Substitutions in a minibinder against ferredoxin

A protein surface that mixes charged groups, hydrophobic side chains and exposed backbone poses an awkward problem: a binder must displace water from it while compensating the polar groups it covers. The target here, ferredoxin, presented such a surface, with a cysteine-containing loop and several acidic residues. The binder was a helical protein of 91 residues.

Target sequence: MVIPVIDKELCISCGNCVDICPDVFNWDVDDKAEVIDPNGCGTKCPDCQEAADSCPTNAITIKESGGAEASEAAGQ

Starting binder: SLELLRFEERLVEDLARMTRHLARKMGISDRSKDLAIEHAERMVEEMLRGASSEEVHARYRRMAVEADPKLEEVMDIVNEVIVYRIRRFAQ

The two are predicted to dock like this:
Amino acid sequence: MVIPVIDKELCISCGNCVDICPDVFNWDVDDKAEVIDPNGCGTKCPDCQEAADSCPTNAITIKESGGAEASEAAGQ
Amino acid sequence: SLELLRFEERLVEDLARMTRHLARKMGISDRSKDLAIEHAERMVEEMLRGASSEEVHARYRRMAVEADPKLEEVMDIVNEVIVYRIRRFAQ
């Protein structure tokens, strides 16, 4: 089980992750990327690792999850 | 063609968003930010029409740096995103 985690301080709002996985990533009120479905990697979007790799500032990390971490990742 | 139009509009919107963010972070003037956004739009148009990405990047980078040296990094990141998005779209 994998979940995406975003460091919003590193995000420069390039849009790659939203373009690759729009069911997992979207824009917050500050035009920073946020995770809208932390369980969407592997269920709604097979390309979450590509989304992370495409980030110019490496703001996205893909982590293994034991369930509880998935709910907290949605908040970041 | 409708697919291509939507791709271009999304990419231009994303480049503008990114450039506004970079400008705030780097202390770039509104005038230079607007120039970089305009250049990004034209780079996308030229590359989608088949122009060499290397030639387009070099030309717009030079014009941007001549206007404001702070734009050097901005135009390099802009080019990186454009090249990535076009390559992905073509696959």

All structures and outcomes came from comparing computer predictions, and nothing was measured. Each design was made by substituting binder residues in the running best, initially the starting binder.

The first design changed arginine 17 to glycine, arginine 85 to leucine and arginine 88 to glutamine. Arg17, on binder helix 1, had rested against target Ser13, Trp27 and Asp31. On helix 4, Arg85 had hydrogen-bonded to target Asn16 and the backbone of Cys14 and Gly15, while Arg88 had formed salt bridges with target Asp19, Asp47 and Glu50. Set against the running best, its predicted binding was far inferior. No reliable bound arrangement emerged. Removing so much positive charge opposite an acidic surface was a plausible cause.

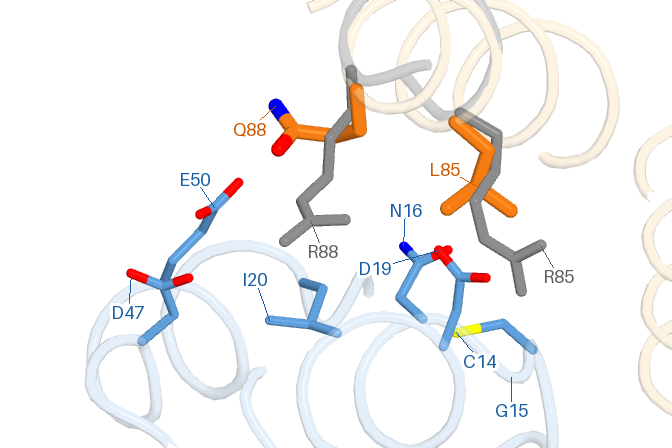
Arginine 85 to leucine and arginine 88 to glutamine are overlaid on the earlier pose, with old side chains gray, new ones orange and target residues, including Asn16, Asp19 and Glu50, blue. Each close-up shows one of several predicted models, with close polar atoms joined by dashes; the text goes by what most predictions agree on, which may be fewer bonds.

The next design changed aspartate 14 to methionine, arginine 17 to tyrosine and arginine 85 to glutamine. Asp14, on helix 1, had touched target Gly15, in the loop that both arginines also reached. With these substitutions present, the binder's hold was predicted to loosen greatly. Its placement became uncertain. Glutamine can donate hydrogen bonds but lacks arginine's charge and reach, which may have contributed.

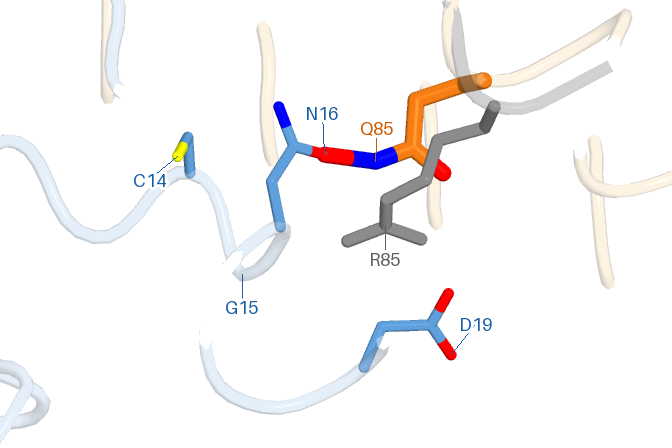
Arginine 85 to glutamine is shown with target Cys14, Gly15, Asn16 and Asp19.

Arginine 17 to tyrosine was then paired with valine 81 to methionine. Arg17 had lain against target Trp27 and Asp31, and Val81, on helix 4, had grazed target Cys14, Asn16 and Pro56. This variant, as modelled, bound much worse. It had no dependable pose, so lost charge at position 17 could not be distinguished from possible crowding at 81.

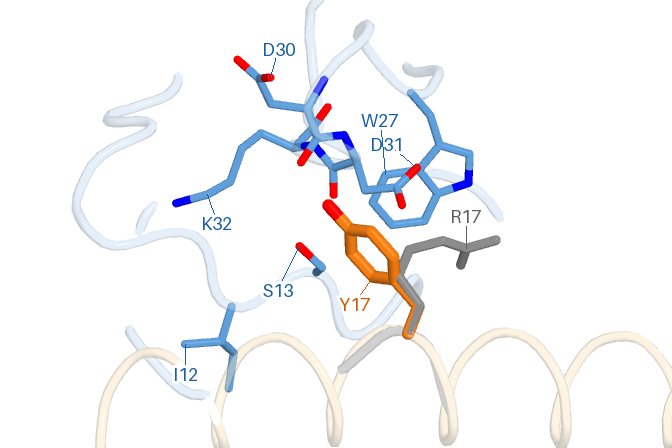
Arginine 17 to tyrosine is overlaid on the earlier pose near target Ser13, Trp27 and Asp31.

Another design changed arginine 17 to valine and arginine 88 to isoleucine. The former had reached target Trp27, and the latter had touched target Ile20 besides making its salt bridges. Binding was expected to be far weaker than the running best's. The complex could not be modelled reliably. Short, branched hydrocarbons probably made poor replacements for long, positive side chains near carboxylates.

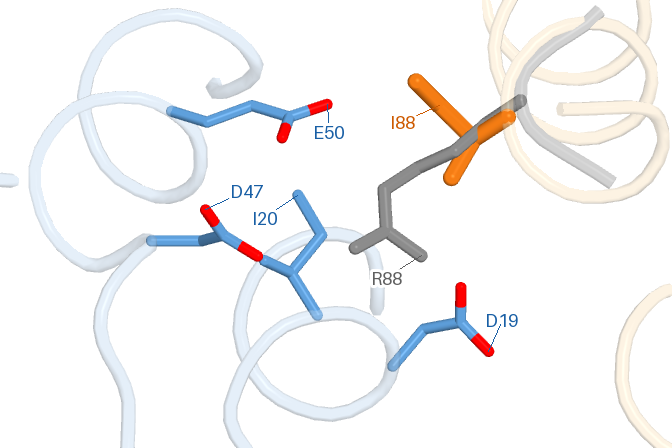
Arginine 88 to isoleucine is overlaid on the earlier pose near target Asp19, Ile20, Asp47 and Glu50.

Arginine 85 to asparagine was tried alone, replacing the side chain bonded to target Cys14, Gly15 and Asn16. Compared with the running best, its computed binding was far inferior. This substitution was enough to leave the pose unresolved. Asparagine is polar but short and neutral, suggesting that the position needed arginine's length, its charge or both.

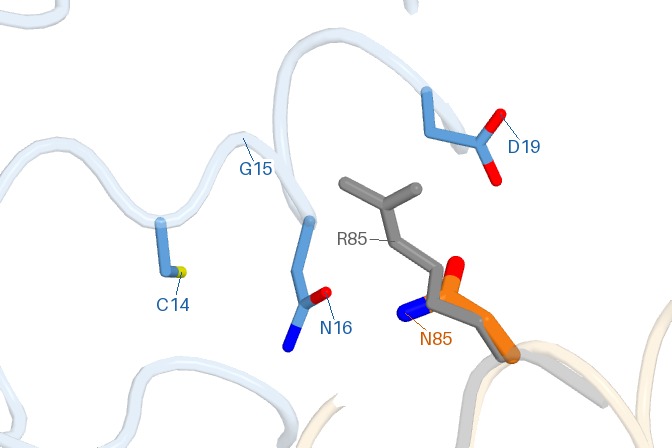
Arginine 85 to asparagine is overlaid on the earlier pose beside target Cys14, Gly15, Asn16 and Asp19.

Aspartate 14 to serine came with tyrosine 84 to histidine. Asp14 had contacted target Gly15, while Tyr84, on helix 4, had covered target Asn16, Ile20 and Ser54 and hydrogen-bonded to Glu50. Given this pair, the modelled hold loosened sharply. Ser14 only skimmed target residues 13 to 15, and His84 retained just target Ser54. The smaller, more polar ring probably covered its patch less well, though either substitution could have mattered.

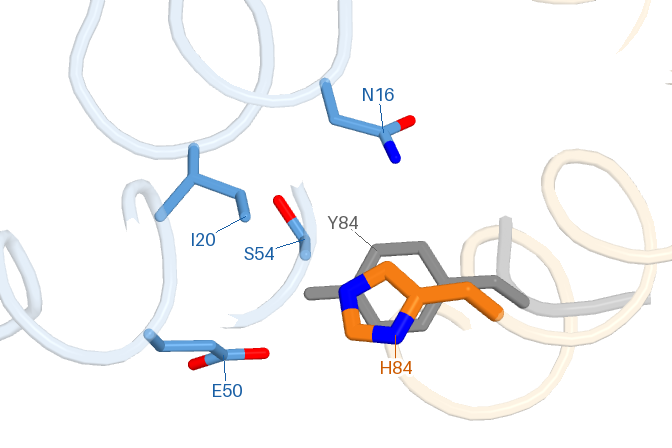
Tyrosine 84 to histidine is shown with target Asn16, Ile20, Glu50 and Ser54.

Glutamate 38 to arginine came with tyrosine 84 to phenylalanine. Glu38, on helix 2, had made no consistent target contact, whereas Tyr84 had its hydrogen bond to target Glu50. The prediction was that this variant bound better, and both substitutions were carried forward. Phe84 lay against target Asn16, Ile20, Glu50 and Ser54, so the hydroxyl appeared dispensable. Arg38 stayed out of contact but made the binder more positive, which might have suited the acidic target. Neither could be credited separately.

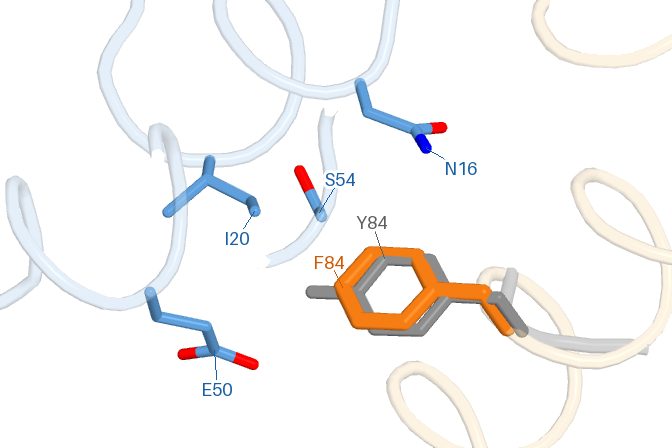
Tyrosine 84 to phenylalanine is shown with target Asn16, Ile20, Glu50 and Ser54.

Arginine 17 to methionine followed. In the new running best, Arg17 had touched target Ser13 and Trp27 and formed a salt bridge with Asp31. Expected binding was much weaker than the running best's. Met17 touched only target Asp31. Elsewhere, binder Asp14 lost target Gly15, binder Met18 lost target Ser13, and binder Arg85 lost its salt bridge to target Asp19. The arginine thus seemed to help seat the wider interface in a way that a flexible but neutral side chain could not.

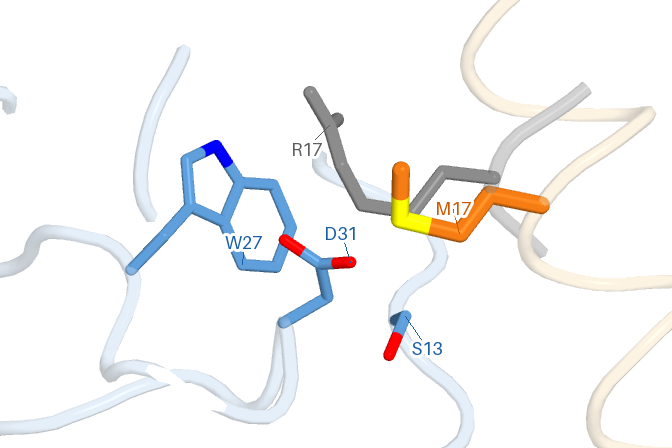
Arginine 17 to methionine is shown beside target Ser13, Trp27 and Asp31.

The next design changed methionine 18 to asparagine, histidine 21 to threonine and arginine 85 to tyrosine. On helix 1, Met18 had covered target Ile12, Ser13 and Cys14, and His21 had brushed target Ile12, Ser13 and Lys32. Arg85 had engaged the target's loop backbone and Asp19. Against the running best, predicted binding was far inferior. No trustworthy pose remained. Losing Arg85 might have sufficed, given the earlier asparagine result at that position.

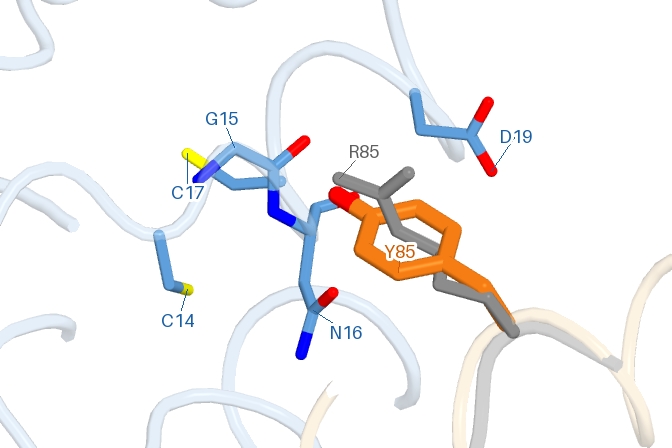
Arginine 85 to tyrosine is overlaid on the earlier pose near target Cys14, Gly15, Asn16 and Asp19.

Histidine 21 to threonine was also combined with arginine 85 to leucine, altering the light contact near target Ile12 and the hydrogen bonds around target Gly15. With both present, the hold was predicted to weaken drastically. The binder's position was unclear. Leucine's side chain cannot donate hydrogen bonds, which offered a likely reason and left threonine's own effect unknown.

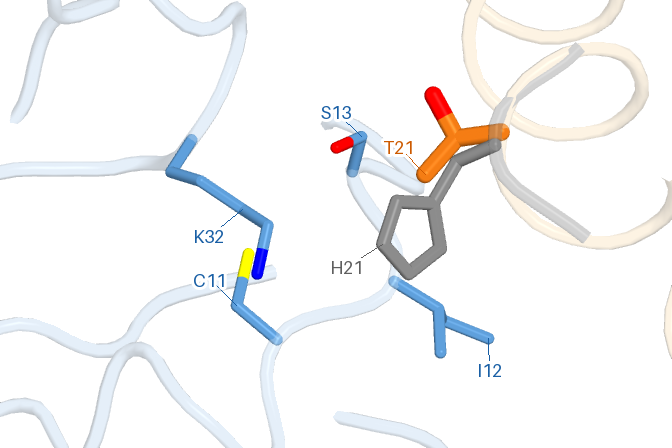
Histidine 21 to threonine is overlaid on the earlier pose near target Cys11, Ile12, Ser13 and Lys32.

Another design changed serine 53 to tyrosine on helix 3, with isoleucine 77 to tyrosine and valine 78 to threonine on helix 4. Only Ile77 had consistently touched the target, at Ile12 and Pro56. This variant, by the calculation, bound far worse. It yielded no convincing complex. Tyr77 may have been too bulky for that hydrophobic contact, or the other substitutions may have disturbed the binder's fold.

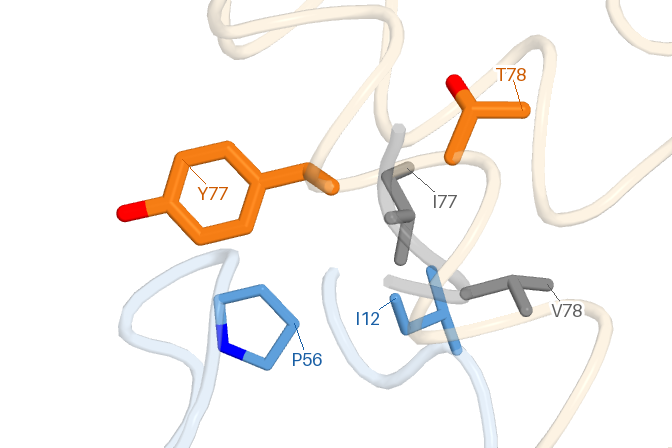
Isoleucine 77 to tyrosine and valine 78 to threonine are shown with target Ile12 and Pro56.

Methionine 18 to phenylalanine was paired with leucine 22 to isoleucine. Both original helix 1 residues had leaned on target Ile12, with Met18 extending to target Ser13 and Cys14. Binding was expected to fall far below the running best's. The binder could not be placed with confidence. Since both replacements were hydrophobic, shape was the likelier problem: a rigid ring replaced a flexible chain, and a branch moved closer to the backbone.

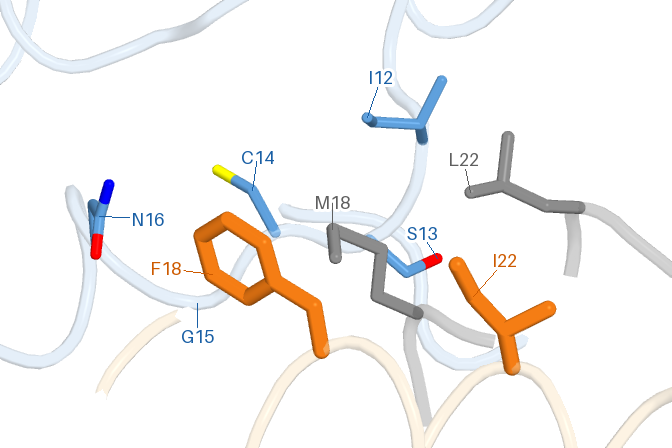
Methionine 18 to phenylalanine and leucine 22 to isoleucine are shown along target Ile12 through Asn16.

Glutamate 80 to tyrosine was tried alone. Glu80, on helix 4, had made only glancing contact with target Pro56. Set against the running best, its predicted binding was superior, and the substitution was kept. Tyr80 rested on target Ser54 and Pro56 and hydrogen-bonded to the Ser54 backbone. Binder His21 gained packing against target Lys32, while binder Arg88 lost packing against target Glu50 but kept that salt bridge. Tyrosine probably helped by adding surface contact and a hydrogen bond while removing a negative charge.

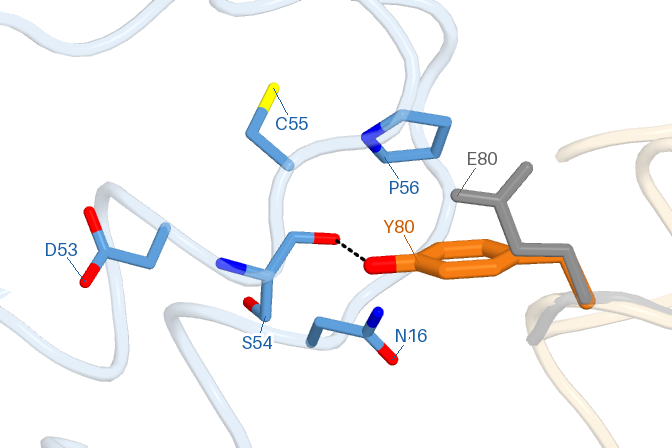
Glutamate 80 to tyrosine is shown near target Asp53, Ser54, Cys55 and Pro56.

Lysine 25 to isoleucine came with tyrosine 80 to phenylalanine. Lys25, on helix 1, had just reached target Glu9, and Tyr80 had bonded to the backbone of target Ser54. With this pair in place, the computed hold loosened greatly. Ile25 had no lasting target contact, and Phe80 kept the ring's packing without the hydrogen bond. That suggested a role for the hydroxyl, although losing lysine's charge could also have been responsible.

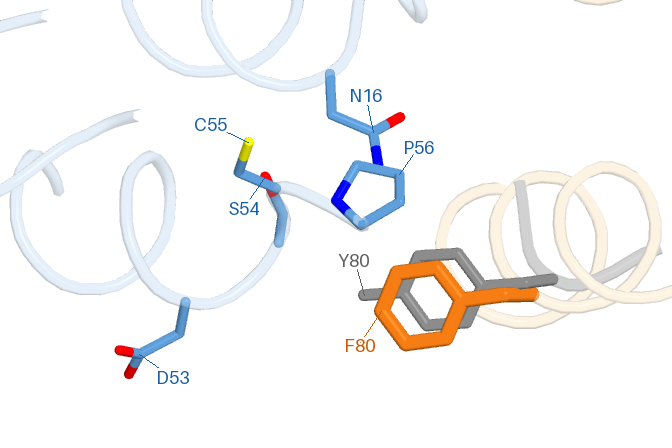
Tyrosine 80 to phenylalanine is shown near target Ser54 and Pro56.

The next design changed leucine 22 to alanine and arginine 88 to alanine. Leu22 had touched target Ile12, while Arg88 had touched target Ile20 and paired with Asp47 and Glu50. As modelled, this variant bound much worse. Neither alanine maintained contact, and binder Arg17 lost its salt bridge to target Asp31. Methyl groups were presumably too small to span these gaps, though the cost could not be divided between them.

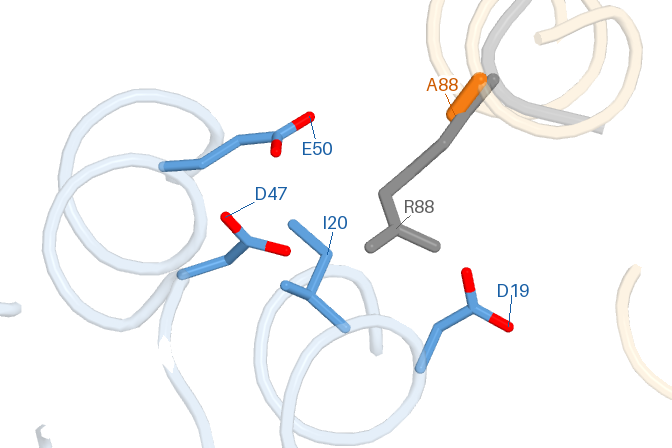
Arginine 88 to alanine is shown with target Asp19, Ile20, Asp47 and Glu50.

Tyrosine 80 to arginine then replaced the ring lying on target Ser54 and Pro56. Binding was expected to be weaker than the running best's. Arg80 touched target Pro56 and hydrogen-bonded to its backbone but gave up Ser54, and the salt bridge from binder Arg17 to target Asp31 disappeared. Extra positive charge apparently could not make up for tyrosine's fit here.

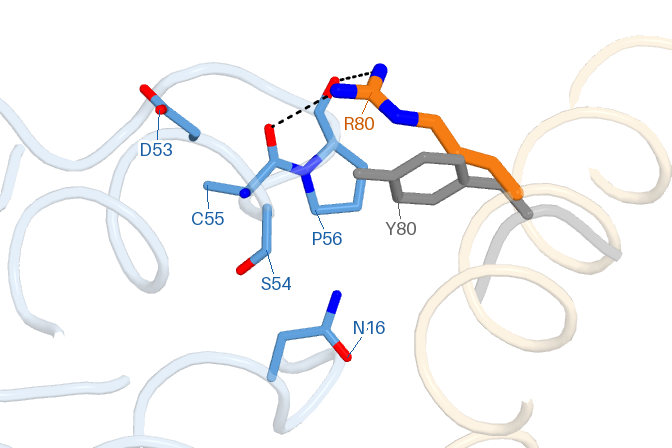
Tyrosine 80 to arginine is shown near target Asp53, Ser54 and Pro56.

Another design changed arginine 17 to glycine, valine 81 to asparagine and arginine 88 to valine. Arg17 had paired with target Asp31, Arg88 with target Asp47 and Glu50, and Val81 had lightly touched target Cys14, Asn16 and Pro56. Beside the running best, its computed binding was far inferior. No credible pose emerged. Removing the salt bridges probably contributed, and glycine may also have destabilized helix 1.

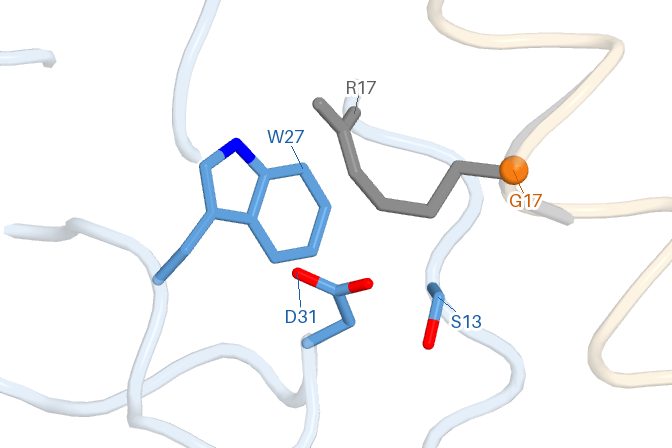
Arginine 17 to glycine is overlaid on the earlier pose beside target Ser13, Trp27 and Asp31.

Glutamate 8 to lysine, histidine 21 to glutamate and serine 32 to aspartate came together. His21 had hydrogen-bonded to the backbone of target Cys11 and touched Ile12 and Lys32. Glu8, on helix 1, and Ser32, on helix 2, had no regular target partners. With these substitutions present, the hold was predicted to tighten, and all three were kept. Glu21 still touched target Ile12 and formed a salt bridge with Lys32, while binder Lys8 and Asp32 stayed out of contact. The new bridge may have offset binder Arg24 and Lys25 now lying near the like-charged target Lys32, and binder Arg88 losing target Asp47, but Glu21 was never tested alone.

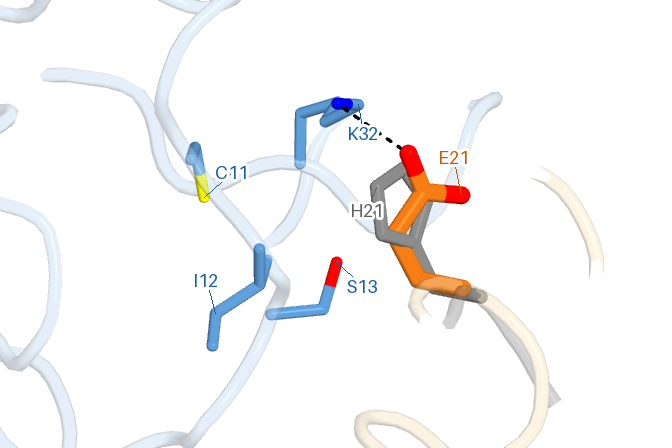
Histidine 21 to glutamate is shown with target Cys11, Ile12, Ser13 and Lys32.

That design was the best overall, with predicted binding far better than the start's. It carried the new residues Lys8, Glu21, Asp32, Arg38, Tyr80 and Phe84.

Final binder: SLELLRFKERLVEDLARMTRELARKMGISDRDKDLAIRHAERMVEEMLRGASSEEVHARYRRMAVEADPKLEEVMDIVNYVIVFRIRRFAQ

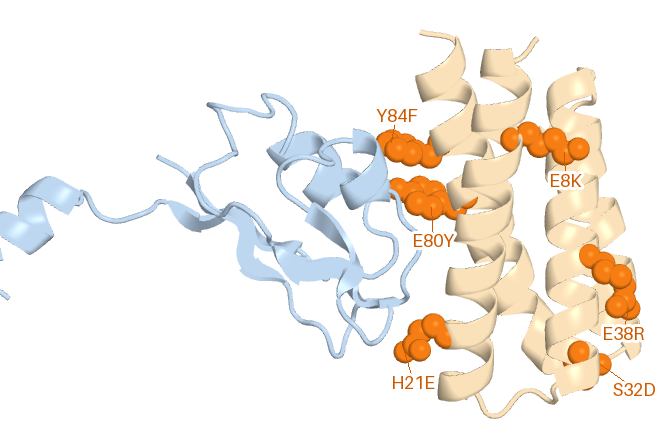
The final complex is shown with the target pale blue, the binder pale orange and side chains that differ from the start as orange spheres.

The predictions favored a binder that met ferredoxin through helices 1 and 4, with well-placed arginines: Arg17 against target Ser13, Trp27 and Asp31, Arg85 at the target's Cys14 backbone, Asn16 and Asp19, and Arg88 between target Asp19 and Glu50. Single substitutions supported Arg17 and Arg85, whereas the case for Arg88 rested on combined ones. The favored designs also kept hydrophobic Met18, Leu22 and Ile77 around target Ile12, and gained from tyrosine at position 80 over target Ser54 and Pro56. Phenylalanine at 84 over target Ile20 and glutamate at 21 opposite target Lys32 belonged to improved designs, though neither was isolated.

The predictions argued against replacing those arginines with neutral residues and, less directly, against shrinking or reshaping the hydrophobic contacts. Even on this acidic target, they favored matching each side chain to its immediate neighbours over adding positive charge indiscriminately.